# Side-chain swaps in a minibinder against phzB 2

The target is phenazine biosynthesis protein phzB 2 from Oscillospiraceae.

Target sequence: MDFEIKYYDPADDALRQKNMQAVIGYMTAAGEDRLNRWKLFVDGPDSTLSLGFAGQKEPVVNRGIGNIRTTNESYVRDFPDWSFKNLVLRLTGDPNIIFVEADGAGTSLKAGTEERASTQHSEHSLHRFILEDGKIKHYTEFMNPINELLKLGFKMPY

Starting binder: GKEPEEVLAGFTREERIVIVKGFIKELKISLDVYTEAQGPNSENARIIRLFIKTFENYLKELES

Structure prediction before any mutation:
């Protein structure tokens, strides 16, 4: 069975640049602009915003622009000062697939409590963007599973 | 850090089996994505493989 290897093609430069602008817009949004991230998605029923490593049987998937907007609003409410820093964009041979490595940090507001959890939420995470003509079709944030297991108390395996 | 048996001490053997199977499944998915993004020899991919082996060994003990 053959497989396809996609190498950089300069004919894709304009599309790649348009797609990168959406990715940068998403990752760098700050303050009230975070409420507008949903506008960067393809407007339709099949777009997704997902959490890849969630410790559950199935990935967390928010499908459709309405659900993406609602979920995004809840993230801004629950993490009012969240930001991503130390961004590394990793382009692929496919102009429609971009990875970003980032350090996310912020304060968690736990619904229904007056006490806050620890403010240390700085995690190196991997973000995958699948784009369509300068809009995000599928976004997934993959939590770093190493860090999540260490938080649960497991020792390093070496 | 603690060994898997100590971390999961509050769960029954059957509960631990379900939990550890879930960890292995999620780690394998993460390994594929980190391999695609960073390469198979990246530090994250290497450590994820070691965690998978650790949990597979523990699962074998739980099921024996």
């Amino acid at each position: 069975m053959d497989f396809e290897i996609k190498y950089y093609d300069p004919a894709d430069d304009a599309l790649r640049q348009k797609n990168m602008q959406a990715v940068i817009g998403y990752m760098t949004a700050a303050g009230e602009d975070r409420l507008n991230r949903w506008k960067l998605f393809v407007d339709g029923p099949d777009s997704t915003l997902s959490l890849g490593f969630a410790g559950q049987k199935e990935p967390v998937v928010n499908r459709g622009i309405g659900n993406i907007r609602t979920t995004n609003e809840s993230y801004v409410r629950d993490f009012p000062d969240w930001s991503f820093k130390n961004l590394v964009l990793r382009l692929t041979g496919d102009p429609n697939i971009i990875f970003v490595e980032a350090d996310g940090a912020g304060t968690s507001l736990k619904a229904g409590t007056e006490e806050r959890a620890s403010t240390q939420h700085s995690e190196h995470s991997l973000h995958r963007f699948i784009l369509e003509d300068g809009k995000i079709k599928h976004y997934t944030e993959f939590m770093n599973p190493i860090n999540e297991l260490l938080k649960l108390g497991f020792k390093m395996p070496y | 850090g603690k060994e898997p048996e100590e971390v999961l001490a509050g769960f029954t053997r059957e509960e631990r089996i379900v939990i550890v199977k879930g960890f292995i499944k999620e780690l394998k998915i993460s390994l594929d994505v980190y391999t695609e993004a960073q390469g198979p020899n990246s530090e994250n991919a290497r450590i994820i493989r070691l965690f998978i082996k650790t949990f597979e060994n523990y699962l074998k003990e739980l099921e024996s």

All structures and outcomes here are computed predictions, not laboratory measurements.

Mutant 1. The starting binder, our first reference, receives F23L and Q38E. F23 rests against the target's L149, L152 and F154, while Q38 hydrogen-bonds to its E101. The pair is predicted to be damaging and is dropped. The smaller L23 only grazes target L149 and F154, and binder L8 loses its contact with F154. E38 puts a negative charge beside target E101, so repulsion, thinner packing or both may be responsible.

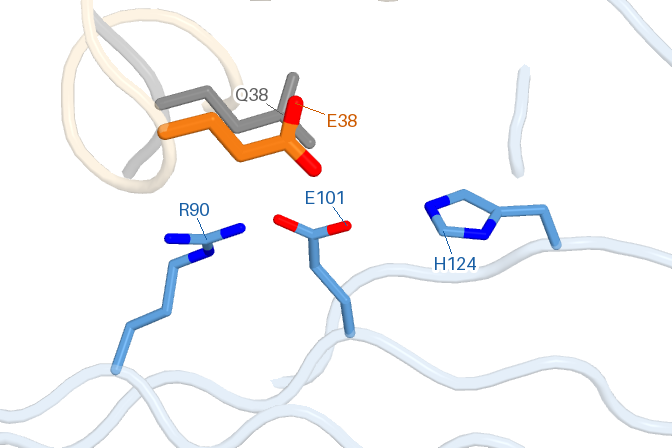
Q38E beside target R90, E101 and H124, with the old side chain in gray, the new one in orange and target residues in blue. These views use one predicted model apiece and draw its polar contacts as dashes; only those that persist from model to model count as bonds in the text.

Mutant 2. V7L changes a residue lying against target G153 and F154, and I47V shortens one that meets target I146, M156, P157 and Y158. These swaps are predicted to be tolerated, with no real change, so the reference stays. L7 keeps the same partners, while V47 retains only I146 and P157. New contacts elsewhere, including a salt bridge from binder K25 to target E58, may offset that loss.

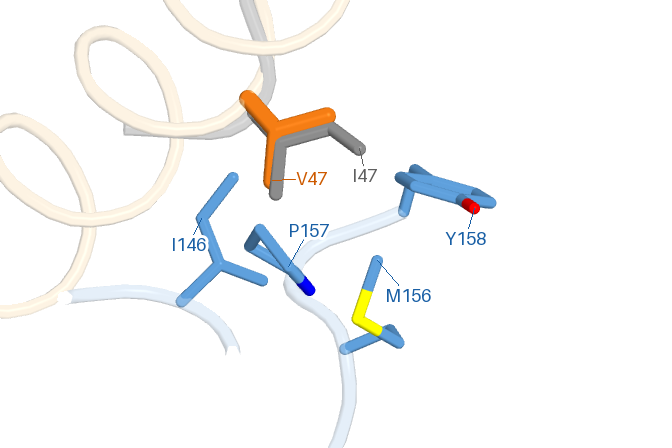
I47V among target I146, M156, P157 and Y158.

Mutant 3. E26R and V33G both fall in the binder's second helix, where E26 touches target F53 and V33 covers target L126 and F142. The prediction is that they are damaging, and neither is kept. The binder shifts, with R26 forming salt bridges to target E123 and E148, while binder Y34 leaves target L126 and binder E36 and A37 leave target F99. Glycine offers no side chain and tends to destabilize helices, and the new charge pairs probably cannot repay the lost packing.

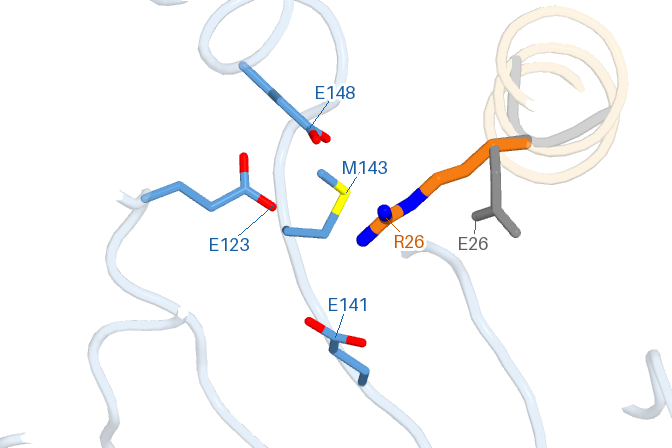
E26R with target E123, E141, M143 and E148, the old binder laid onto the new pose.

Mutant 4. F23L returns, now with Q38K, again replacing the ring against target L149, L152 and F154 and the amide bonded to target E101. This combination is predicted to be advantageous and becomes the reference. L23 touches target F154, and K38 forms a salt bridge with target E101, despite lying against the target's positively charged R90. Only position 38 differs from mutant 1, so lysine is favored over glutamate here, most likely because it complements E101.

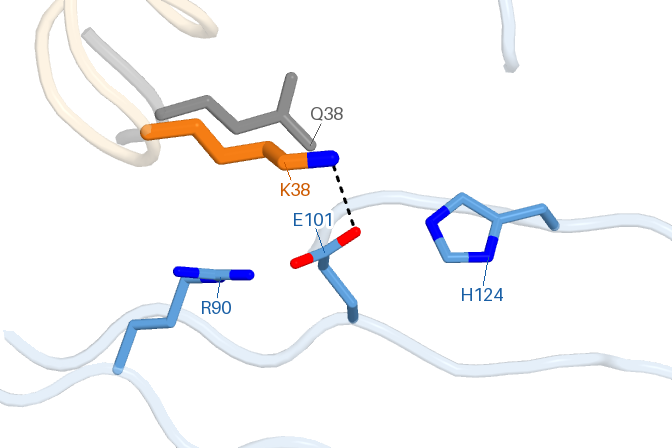
Q38K next to target R90, E101 and H124.

Mutant 5. E26N removes a charge next to target F53, and N44D adds one to a third-helix position that only brushes target I146. Together they are predicted to be advantageous, and both join the reference. N26 touches target F53 and G55 and hydrogen-bonds to the backbone of G55 and K57. Nearby, binder L23 now meets target G55 and Q56, and binder K25 pairs with target E58. D44 hydrogen-bonds to target N144, although it sits near the like charge of E101. A closer fit to the target loop from F53 to E58 is a plausible reason, but either swap could contribute.

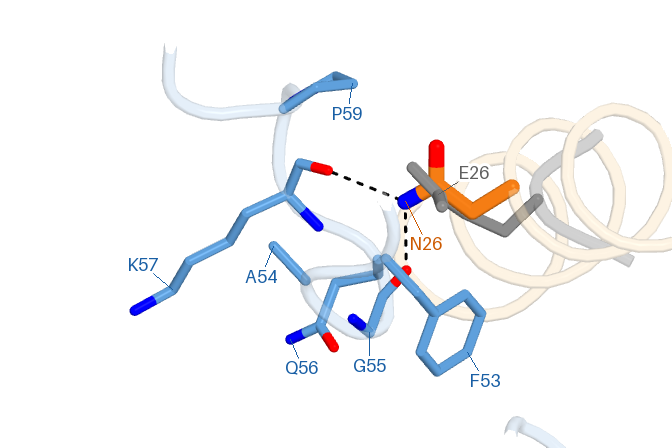
E26N along target F53, A54, G55, Q56, K57 and P59.

Mutant 6. N26Y replaces the asparagine bonded to that loop, and F51L trims a ring that contacts target L149 and P157. The result is predicted to be severely damaging, leaving the reference in place. No reliable binding arrangement emerges, so there are no new contacts to read. Tyrosine may be unable to reproduce the short amide's hydrogen bonds, and leucine may underfill the space left by phenylalanine.

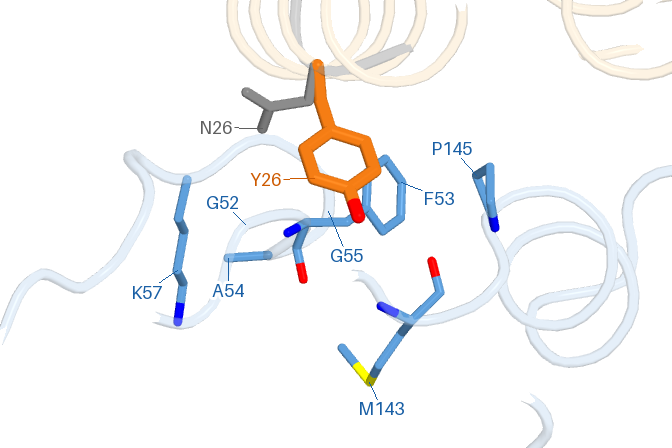
N26Y laid onto the reference pose, near target F53, G55, K57, M143 and P145.

Mutant 7. Here N26Y is paired with E36Y, changing both the loop-bonding asparagine and a glutamate that lies on target F99. Severe damage is predicted again, and the swaps are discarded. The binder cannot be placed with confidence. The shared N26Y is a natural suspect, though it has not appeared alone.

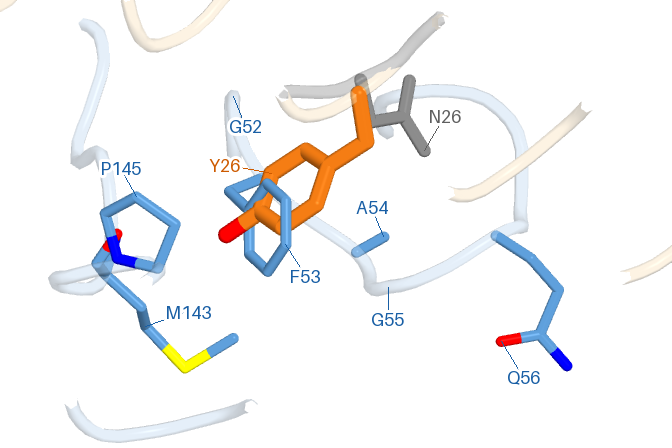
N26Y overlaid on the reference pose, with target F53, G55, Q56, M143 and P145.

Mutant 8. G22I adds a branched side chain where glycine skims target G55 and Q56, while F55H alters a ring touching target L149 and F154. This mutant is predicted to be strongly damaging and is set aside. I22 reaches target Q56, but binder L23 loses G55 and Q56, and binder N26 loses its bond to target K57. H55 keeps only F154. The added bulk may push the loop away, and polar histidine probably suits the greasy patch less well.

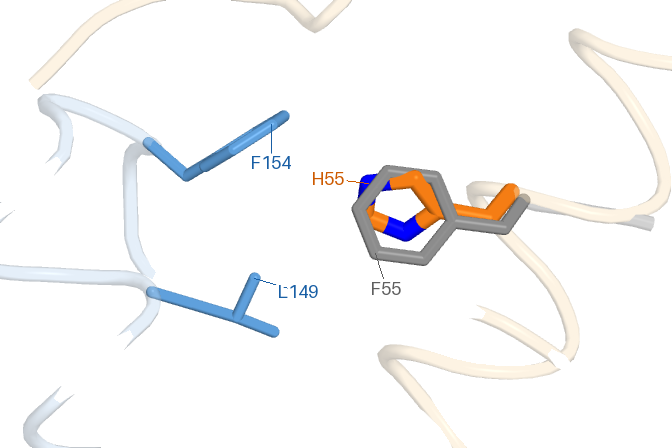
F55H against target L149 and F154.

Mutant 9. L8V and I29R change two residues with only glancing contacts, to target F154 and F142 respectively. They are predicted to be highly damaging, so the reference holds. There is no dependable pose, and the old contacts do not explain so large a loss. These hydrophobic residues might instead support the binder's own fold.

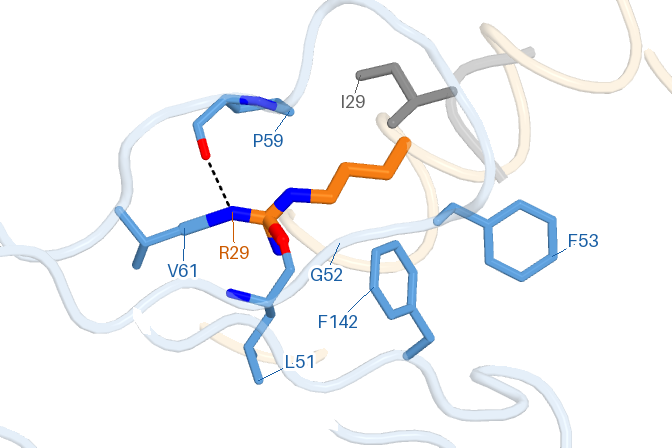
I29R near target L51, F53, P59, V61 and F142.

Mutant 10. N26L puts a similarly sized hydrocarbon in place of the amide bonded to target G55 and K57. I47D brings a charge to a site touching target I146, M156, P157 and Y158. The predicted effect is damaging, and neither swap carries forward. L26 retains only target F53, and binder L23 slips off the loop, while D47 loses target P157 and Y158. Leucine's inability to make side-chain hydrogen bonds and the cost of a charge on a nonpolar surface could both matter.

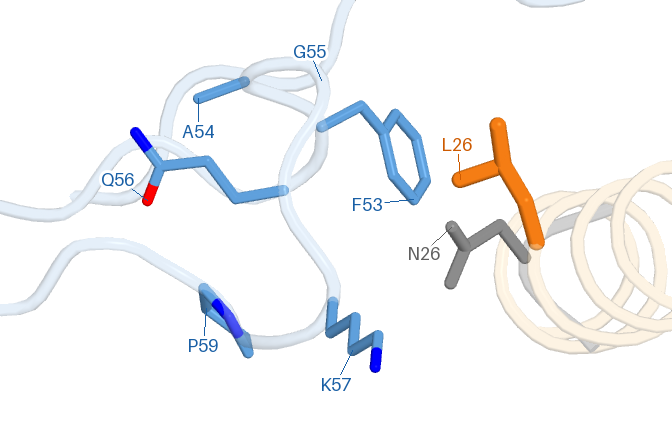
N26L beside target F53, G55, Q56 and K57.

Mutant 11. K25R alters the salt-bridge partner of target E58, and Y34F removes the hydroxyl from a ring lying on target L126 and P145. Both together are predicted to be tolerated, about level with the reference, which is retained. R25 preserves the salt bridge, and F34 keeps its neighbors while adding target N144. A positive charge and an aromatic ring seem sufficient at these two sites.

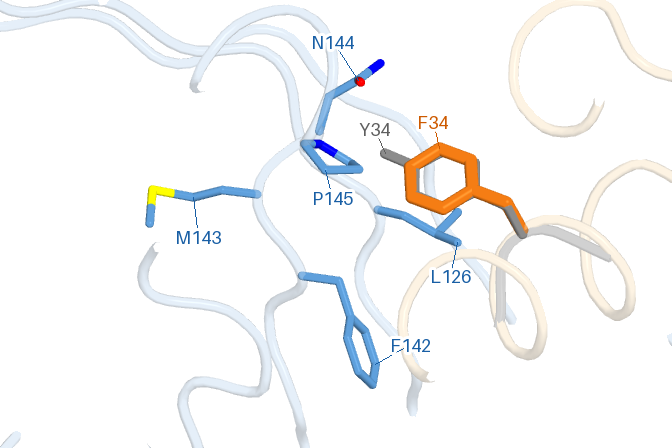
Y34F with target L126, F142, M143, N144 and P145.

Mutant 12. E3D shortens the acid paired with target K155, and K38E reverses the charge paired with target E101. Predicted to be severely damaging, the mutant is dropped. It yields no trustworthy pose. Repulsion between binder E38 and target E101 would agree with mutant 1, although the shorter reach of D3 may also count.

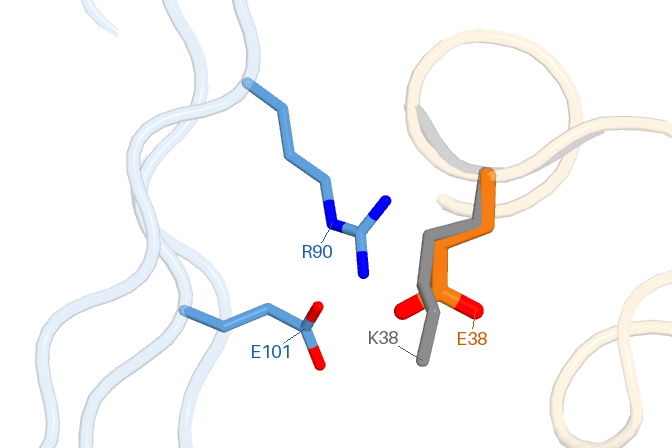
K38E laid onto the reference pose, beside target R90 and E101.

Mutant 13. E36R and T54K introduce two positive charges, one where glutamate rests on target F99 and one where threonine grazes target P157. The pair is predicted to be very damaging and is not kept. K54 makes fuller contact with P157, but R36 hardly reaches F99, and binder N26 loses its bond to target G55. Weaker contacts along the second helix may contribute, though they seem modest for so large a drop.

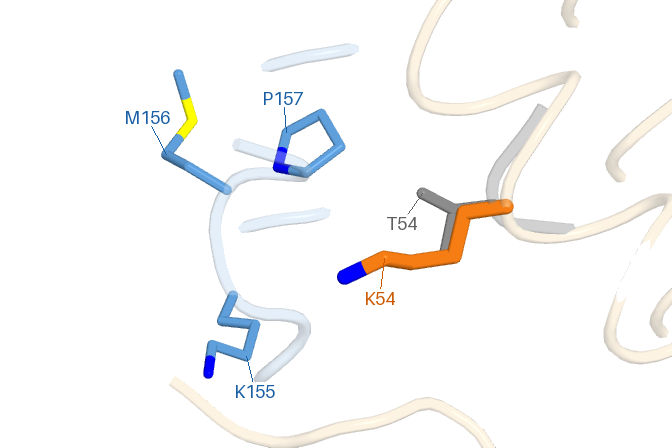
T54K near target K155, M156 and P157.

Mutant 14. K38Q restores glutamine in place of the lysine bridging to target E101, while I48Y enlarges a residue seated on target P145 and I146. The modelled outcome is severely damaging, and the reference stands. No pose is dependable enough to inspect. Since the starting binder docks with Q38, crowding by Y48 is a reasonable guess, compounded by the missing salt bridge.

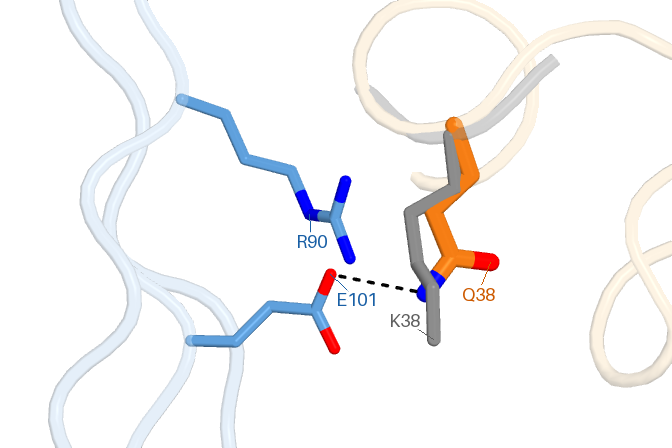
K38Q with target R90 and E101.

Mutant 15. N26W and E36W place tryptophans at the site bonded to target G55 and K57 and the site touching target F99. They are predicted to be strongly damaging, and both are left behind. W26 spreads over target F53, P145, E148 and L149, and W36 over target I97, F99 and R128. Yet the hydrogen bonds to the loop vanish, as do binder L23's contacts there. Broader packing apparently does not replace that specific fit.

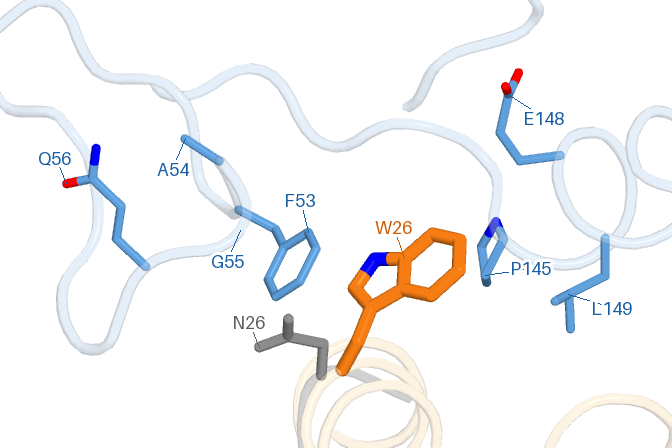
N26W among target F53, G55, P145, E148 and L149.

Mutant 16. E3Y replaces the acid paired with target K155, and N26Q lengthens the amide bonded to target G55 and K57 by one carbon. These swaps are predicted to be damaging, so the reference is unchanged. Y3 finds no lasting contact, binder K2 loses its backbone bonds to target G153 and K155, and binder P4 leaves target F154. Q26 merely skims the loop. The N-terminus seems to loosen without its salt bridge, and glutamine may be too long to align its amide.

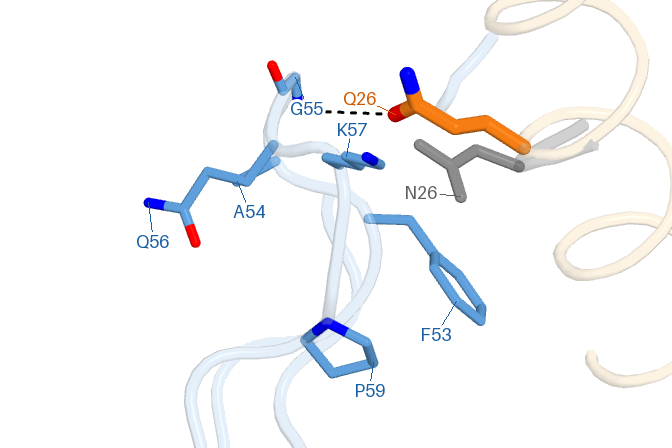
N26Q alongside target F53, A54, G55, Q56 and K57.

The best design overall is mutant 5, which carries F23L, E26N, Q38K and N44D. It is predicted to be far better than the starting binder, and its interface is modelled with confidence.

Final binder: GKEPEEVLAGFTREERIVIVKGLIKNLKISLDVYTEAKGPNSEDARIIRLFIKTFENYLKELES

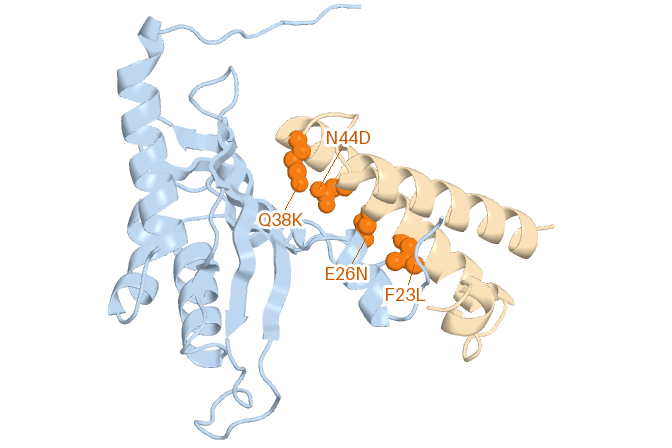
The final complex, with the target in pale blue, the binder in pale orange and the side chains that differ from the start as orange spheres.

Against this target, the predictions favor a hydrophobic face supported by well-placed polar groups. Binder L27, I47, I48, L50, F51 and F55 cover the target's nonpolar surface between P145 and Y158, while binder V33, A37 and an aromatic ring at 34 cover target F99, L126 and F142. The favored polar residues are asparagine at 26 for the backbone of target G55 and K57, lysine at 38 for target E101, lysine or arginine at 25 for target E58, and glutamate at 3 for target K155. Aspartate at 44 adds a hydrogen bond to target N144.

The predictions disfavor an acid at binder position 38 or 47, a longer or nonpolar residue at 26, glycine at 33, arginine at 29, extra bulk at 22, 36 or 48, and smaller replacements for the phenylalanines at 51 and 55. Because the swaps come in pairs, most of these warnings are inferences. The best supported preferences are lysine over glutamate at 38 and keeping asparagine at 26.